Changing an antibody against the protein component of ribonuclease P

We start with an antibody Fv, a heavy and a light variable domain, that has no clearly defined resting place on its target. That target is the protein component of ribonuclease P from Pseudomonadota. Every structure and outcome here is a computer prediction, and nothing has been measured.

The target: MNGVPDTQPRSRFPRHKRLLTASDYQRVFQQPQKSGGRALTVLARPSGWELARLGLAIPRKQIRRAVERNRVKRLIRESFRRHQDLLRGLDVVVIGRSELAKKNTQGVFECLENHWRRVSDRCRGRGTC

The starting design: VH: DVQLKQSGPGLVQPSQSLSITCTVSGFSLTSHNVHWVRQSPGKGLEWLGVINTLDRKEYNAAFISRLTISKDNSKSQVFFKMNSLQANDTGIYYCGRAKKLQRMDYWGQGTSVTVSS VL: DIQMTQTTSSLSASLGDRVTISCRASQDVDKYLNWYQQKPDGTVKLLIYYAKNLHSGVPSRFSGSGSGTDYSLTISNLEQEDIATYFCQQSLEFPYTFGGGTKLEIK

Here is the predicted structure of the unmutated complex.
Amino acid sequence: MNGVPDTQPRSRFPRHKRLLTASDYQRVFQQPQKSGGRALTVLARPSGWELARLGLAIPRKQIRRAVERNRVKRLIRESFRRHQDLLRGLDVVVIGRSELAKKNTQGVFECLENHWRRVSDRCRGRGTC
Amino acid sequence: DVQLKQSGPGLVQPSQSLSITCTVSGFSLTSHNVHWVRQSPGKGLEWLGVINTLDRKEYNAAFISRLTISKDNSKSQVFFKMNSLQANDTGIYYCGRAKKLQRMDYWGQGTSVTVSS
Amino acid sequence: DIQMTQTTSSLSASLGDRVTISCRASQDVDKYLNWYQQKPDGTVKLLIYYAKNLHSGVPSRFSGSGSGTDYSLTISNLEQEDIATYFCQQSLEFPYTFGGGTKLEIK
Repeated sequence: MNGVPDTQPRSRFPRHKRLLTASDYQRVFQQPQKSGGRALTVLARPSGWELARLGLAIPRKQIRRAVERNRVKRLIRESFRRHQDLLRGLDVVVIGRSELAKKNTQGVFECLENHWRRVSDRCRGRGTC
Repeated sequence: DVQLKQSGPGLVQPSQSLSITCTVSGFSLTSHNVHWVRQSPGKGLEWLGVINTLDRKEYNAAFISRLTISKDNSKSQVFFKMNSLQANDTGIYYCGRAKKLQRMDYWGQGTSVTVSS
Repeated sequence: DIQMTQTTSSLSASLGDRVTISCRASQDVDKYLNWYQQKPDGTVKLLIYYAKNLHSGVPSRFSGSGSGTDYSLTISNLEQEDIATYFCQQSLEFPYTFGGGTKLEIK
């Protein structure tokens, strides 16, 4: 019994899990399901594809330090990676606000999990998604 | 019974267009994606493109300049059009349905296309 | 693009044999790997999806395994009806790509 090492790239943020173009982002912005709070806003829209994709909008005027932006981007990507089944079929954009940089790691993960669930439920609401 | 029935010409002159209609039954085009694949002696199986349940499309970059996929959900028809055929476009063209895990579980019978040089 | 390689293009085996067909991806495909059977008349059937799941109606003598870049299709107890060409296909990202096929013949 050799355990199969789980080095699967689905636990990373590869190109196929990303929104890559301005057009990708604009499709989500047009008619999204939203969930927002003080730290961030999550937008989601069904894509017709099976795999979830993530786009990040962490504006420099909200989080001015590059180190802080990179930290929150990494945490968002990690949480997204852990919630692939919940987010399946959705194009998702996370918009970061200044309060996001002030949260510790646990606070960021709890915040994201709540928003992931809310947008997913709204996309799967009656007669949608 | 799930079926994908293909129509279209078998012999095509160089530089002309190929049009194939894939008529589906036993499922809805709003519940399943339809993929197009061809098989040629020189290149084997090649994926050409897909139209999904929300009318979004993806094309193989090698064909995007001359390939159009469209559909009419109410008629259960998917349309494949490829322009500017050359001899190396000779092969068998298939449509197939897919939904979860991106697998083509039912294939059409194939349309044999010969482009004489 | 992700290249799919089936190094064995033709394979001869006897009825009752256990045969294994290999498929390698140029990069990790995260088990988004399907196997198809093409009969001599051109008919194509799905055998295995997501590396190891047997498609409905496919005999249990077919099985799939692998992860990462290396995948296999195994046919136990080979039967006459298994004469076909077998293709792997990655479905992780566009363009989807196929292996070159492995033609299975009975000795």

Numbering runs sequentially along each chain, without any antibody scheme. I call the binder's residues heavy or light, and compare each variant with the parent, the best design so far.

Changing K to R at heavy position 100 and D to E at light position 30 strengthens predicted binding. A defined pose emerges, with heavy R100, in CDR-H3, grazing target E50, and light E30, in CDR-L1, brushing target H16 and K17. Longer side chains may reach these residues more easily, but the contacts are faint and we cannot divide the credit. This becomes the parent.

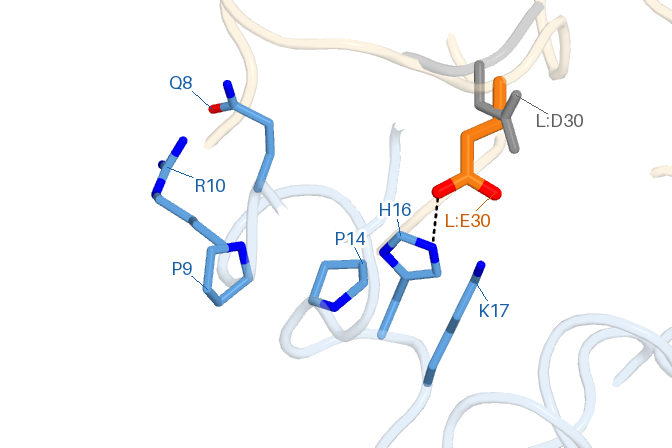
Light D to E at position 30 near target H16 and K17, with the old side chain gray, the new one orange and the target's residues blue. Throughout, dashed lines are the polar contacts of just the one model drawn; a bond that most other predictions lack is treated as absent in the text.

Taken alone, the variant with N to V at heavy position 33 is predicted to bind far less tightly than the parent. This CDR-H1 asparagine only skims target G48 and W49, yet with valine the pose becomes uncertain. Perhaps that loop needs a polar neighbor able to hydrogen bond. We keep asparagine.

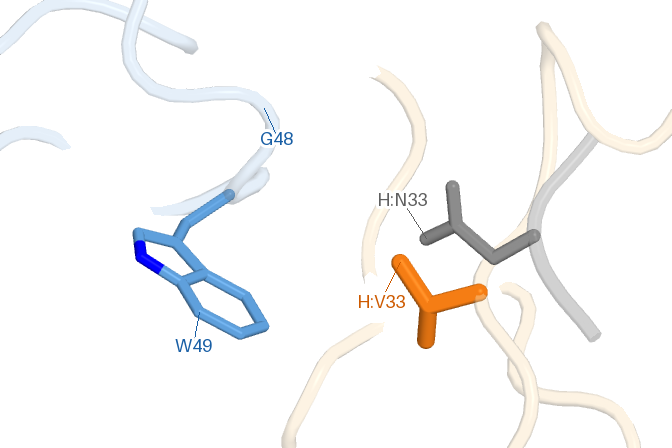
Heavy N to V at position 33, with target G48 and W49.

With N to W at heavy position 52 and Q to N at heavy position 102, predicted affinity is severely compromised. Heavy N52, in CDR-H2, hydrogen bonds to the backbone of target S47 and G48 and rests against G48 and W49, while heavy Q102 just reaches target E50. The variant has no reliable pose. Tryptophan may be too bulky for that close fit, though either change could be responsible. The parent stays.

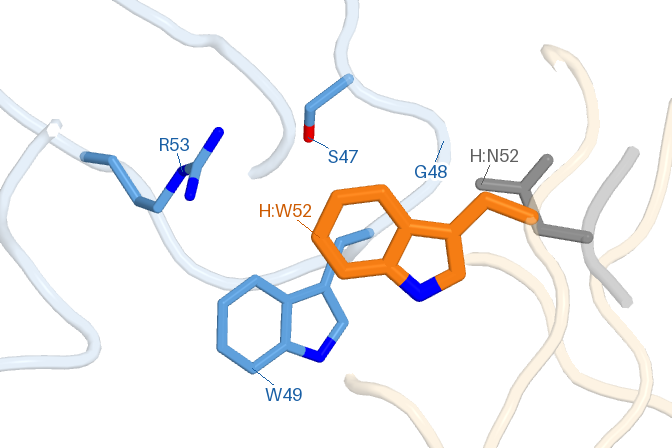
Heavy N to W at position 52, with target S47, G48, W49 and R53.

With T to K at heavy position 53 and E to D at light position 93 in place, predicted binding rises sharply. The lysine lies against target G48, which threonine only grazed. The aspartate, in CDR-L3, keeps the salt bridge to target R15 and the contact with H16, but loses the hydrogen bond to H16. Elsewhere, heavy N33 gains a hydrogen bond to the G48 backbone, and heavy Q102 settles against target E50 and L51. The pair seems to seat the whole interface better, and both changes go forward.

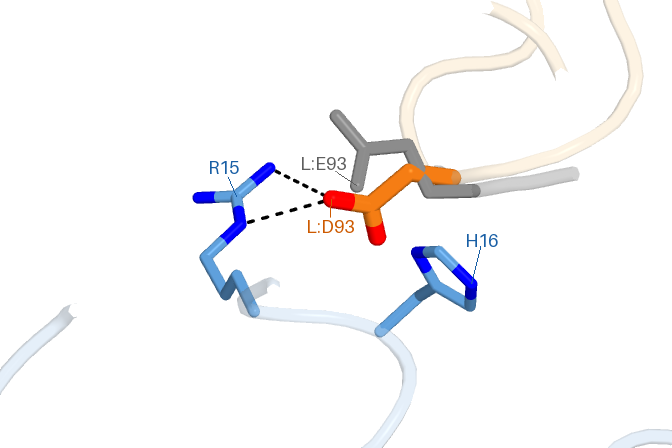
Light E to D at position 93, with target R15 and H16.

Introduce L to T at heavy position 54 and E to D at heavy position 58, and you get a steep decline in predicted binding. In the parent, the leucine covers target P46, S47 and G48, and the glutamate lies along target W49. With both shortened, the binder finds no dependable pose, plausibly because too much contact surface is gone. We drop both.

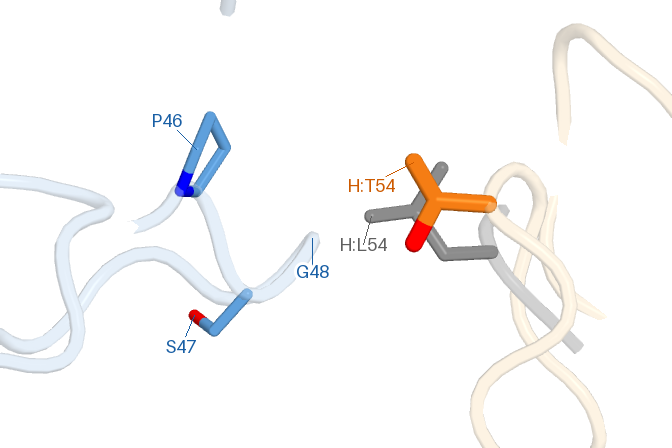
Heavy L to T at position 54, with target P46, S47 and G48.

Changing R to K at heavy position 100 and L to E at heavy position 101 weakens predicted binding. The arginine sits against target R88 despite their like charges, whereas lysine only grazes target E50. Heavy 101 keeps its backbone hydrogen bond to E50 but now puts a negative charge beside it. That repulsion may explain why heavy Q102 loses its hold on E50, and heavy N33 also loses its bond to G48. Neither change is kept.

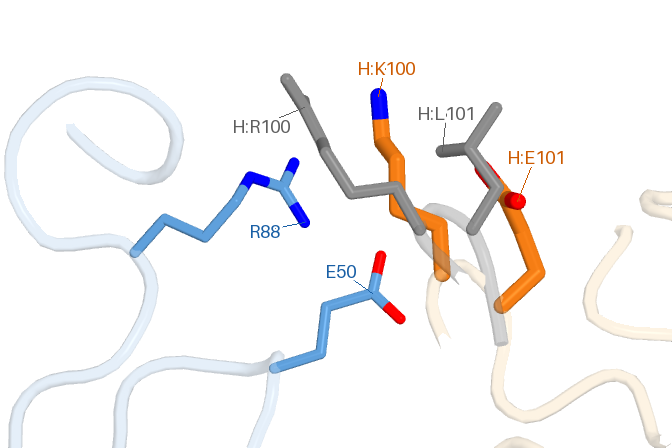
Heavy L to E at position 101 and R to K at position 100, with target E50 and R88.

On its own, A to Q at heavy position 98 gives a variant that is predicted to bind more tightly than the parent. The alanine, in CDR-H3, has no consistent target contact, and glutamine just reaches target E50. A neutral polar group is a reasonable neighbor for a carboxylate, but so faint a contact hardly explains the gain. This is our new parent.

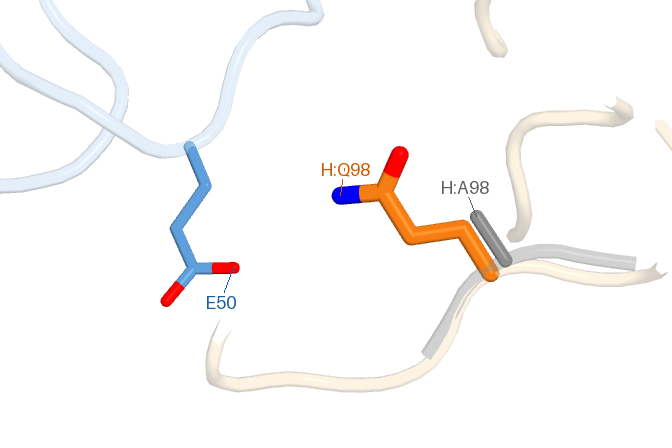
Heavy A to Q at position 98, with target E50.

With R to G at heavy position 56 and E to L at light position 30, predicted affinity is badly compromised. Heavy R56 forms a salt bridge with target D91, hydrogen bonds to the S47 backbone and leans on target R27, tolerating the positive charges of R27 and R53. Glycine merely brushes target W49. The leucine gives up light E30's hydrogen bond to target H16, and light D93 loses its salt bridge to R15. Polar anchors vanish on both chains, which probably accounts for the drop. The parent stands.

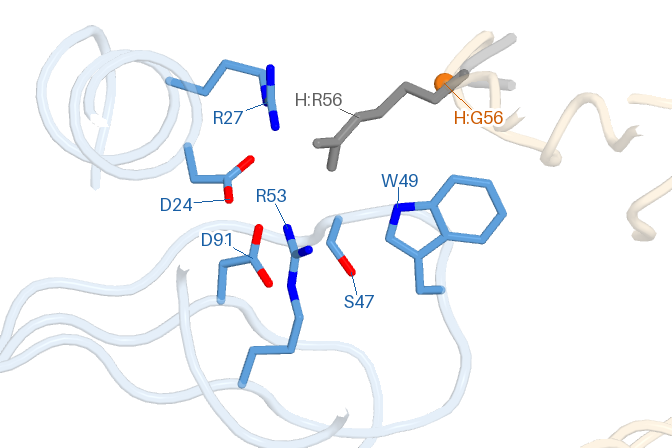
Heavy R to G at position 56, with target D24, R27, S47, W49, R53 and D91.

With N to E at heavy position 52 in place, predicted binding falls steeply and the pose is no longer well defined. Asparagine's amide can donate hydrogen bonds to the backbone at target S47 and G48, while glutamate is longer, charged and unable to donate. Together with the tryptophan variant, this suggests a snug site that wants a small amide, and we keep the asparagine.

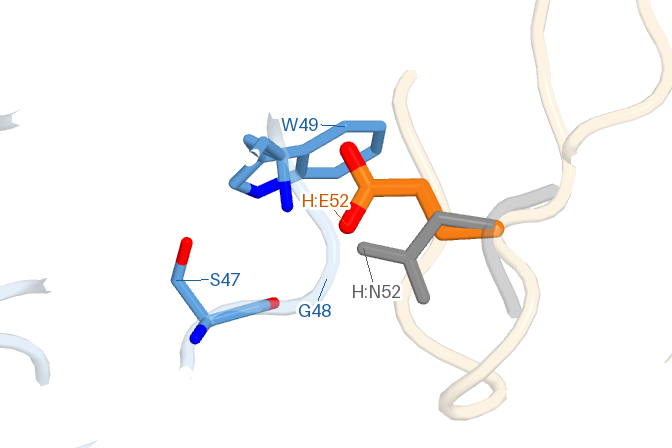
Heavy N to E at position 52, with the variant laid onto the earlier design's pose beside target S47, G48 and W49.

Introduce M to I at heavy position 104 and L to I at light position 92, and you get essentially no shift in predicted binding. Neither residue at heavy 104 engages the target consistently, and isoleucine at light 92 meets target H16 as leucine does. Light E30 gains a salt bridge to target K17, with no evident net benefit. We stay with the parent.

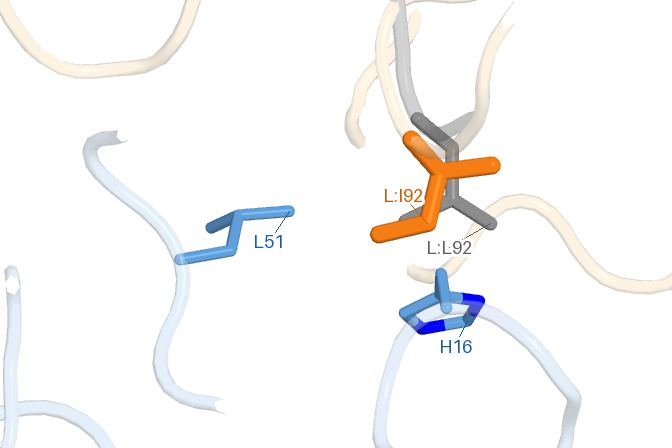
Light L to I at position 92, with target H16 and L51.

Changing K to G at heavy position 99 leaves predicted binding about the same. Both residues make only glancing contact with target E50, so the lysine's charge appears to add little. The change is not carried forward.

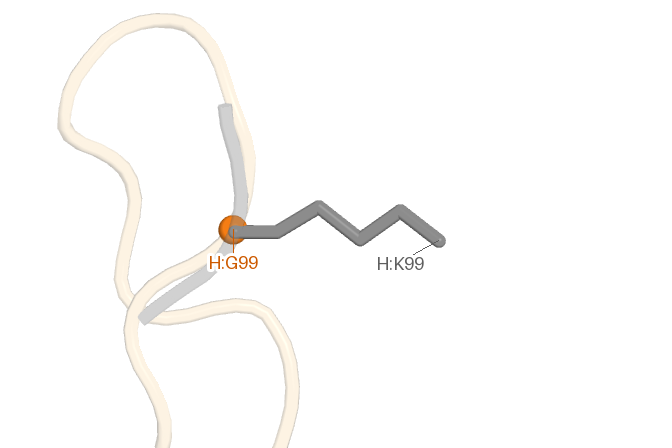
Heavy K to G at position 99, with no target residue close enough to be drawn.

The variant with R to Q at heavy position 100 and L to R at light position 92 is predicted to bind less tightly than the parent. Glutamine leaves target R88 and just grazes E50. The new light arginine still lies against target H16, but brings positive charge toward a basic stretch. Either could hurt, although both variants that remove heavy R100 fare worse. We keep the parent.

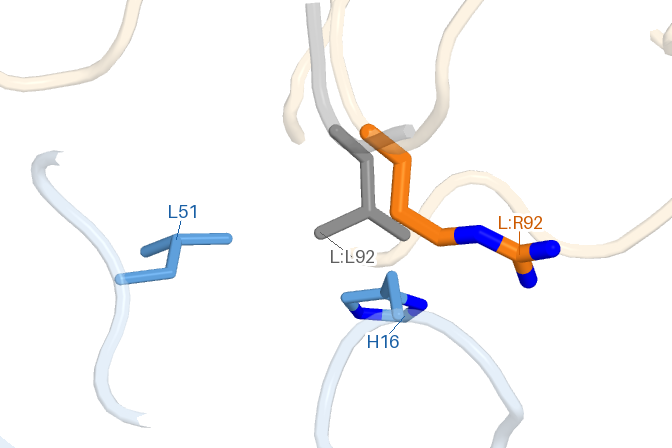
Light L to R at position 92, with target H16 and L51.

With Q to N at heavy position 102 and F to H at light position 94, predicted affinity is compromised. The shorter asparagine still touches target E50, but loses its backbone hydrogen bond there and its contact with L51. Histidine preserves phenylalanine's backbone hydrogen bond to target R15 and its contact with W49, and light E30 picks up a salt bridge to K17. The lost contacts point toward heavy 102, without isolating it. Both changes are set aside.

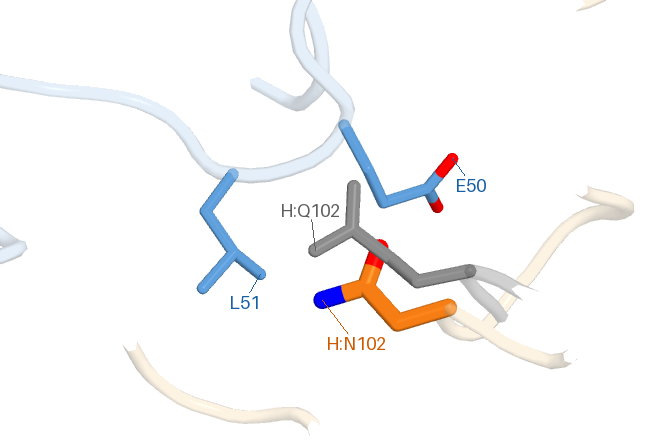
Heavy Q to N at position 102, with target E50 and L51.

With Y to W at light position 96 in place, predicted binding stays roughly level. Neither ring makes lasting contact with the target. Light D93 loses its salt bridge to target R15, so that bridge may be dispensable. The parent is retained.

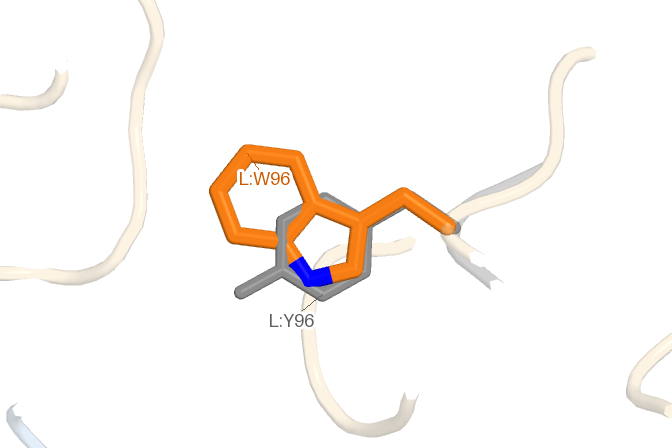
Light Y to W at position 96, with no target residue close enough to be drawn.

Introduce Q to F at heavy position 102 and E to Y at light position 30, and you get a large decline in predicted binding. Aromatic rings replace the polar residues that engage target E50, L51 and H16, and no convincing pose remains. The rings may fit these partly polar sites poorly, though we cannot separate their effects. Neither is kept.

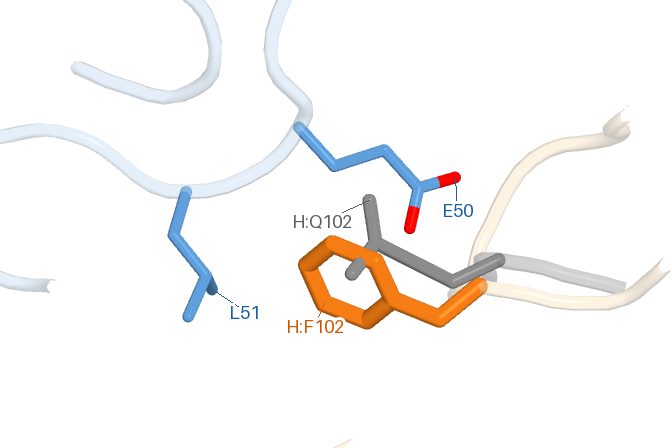
Heavy Q to F at position 102, with target E50 and L51.

The best design, then, carries heavy K53, Q98 and R100 with light E30 and D93. It has a well-defined modelled interface and is predicted to bind far better than the start.

The final design: VH: DVQLKQSGPGLVQPSQSLSITCTVSGFSLTSHNVHWVRQSPGKGLEWLGVINKLDRKEYNAAFISRLTISKDNSKSQVFFKMNSLQANDTGIYYCGRQKRLQRMDYWGQGTSVTVSS VL: DIQMTQTTSSLSASLGDRVTISCRASQDVEKYLNWYQQKPDGTVKLLIYYAKNLHSGVPSRFSGSGSGTDYSLTISNLEQEDIATYFCQQSLDFPYTFGGGTKLEIK

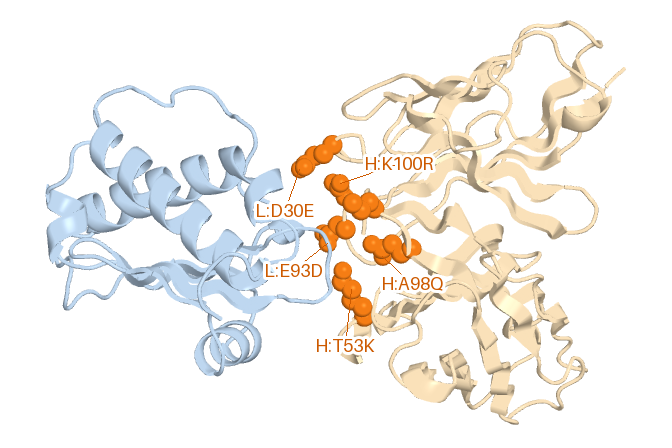
The whole final complex, with the target pale blue, the binder pale orange and the side chains that differ from the start as orange spheres.

So what does this target want? The predictions favor a close grip on its P46 to L51 stretch. Small amides at heavy 33 and 52 hydrogen bond to the backbone there, and each has a single replacement showing its importance. Heavy V50, K53, L54 and E58 supply contact surface, and heavy R56 reaches target D91. Around target E50 and L51, the favored arrangement is neutral heavy Q98, L101 and Q102, with light Y32 against L51 and heavy R100 nearby at target R88.

At target R15 and H16, the predictions favor acidic light E30 and D93, flanked by hydrophobic light L92 and F94, the latter also touching target W49. They argue against valine at heavy 33 and acid at heavy 52. Less certainly, because those changes came in pairs, they disfavor bulk at heavy 52, shortening heavy 54, 56 or 58, acid at heavy 101, replacing heavy R100 or Q102, and putting a hydrophobic residue at light 30 or a positive one at light 92.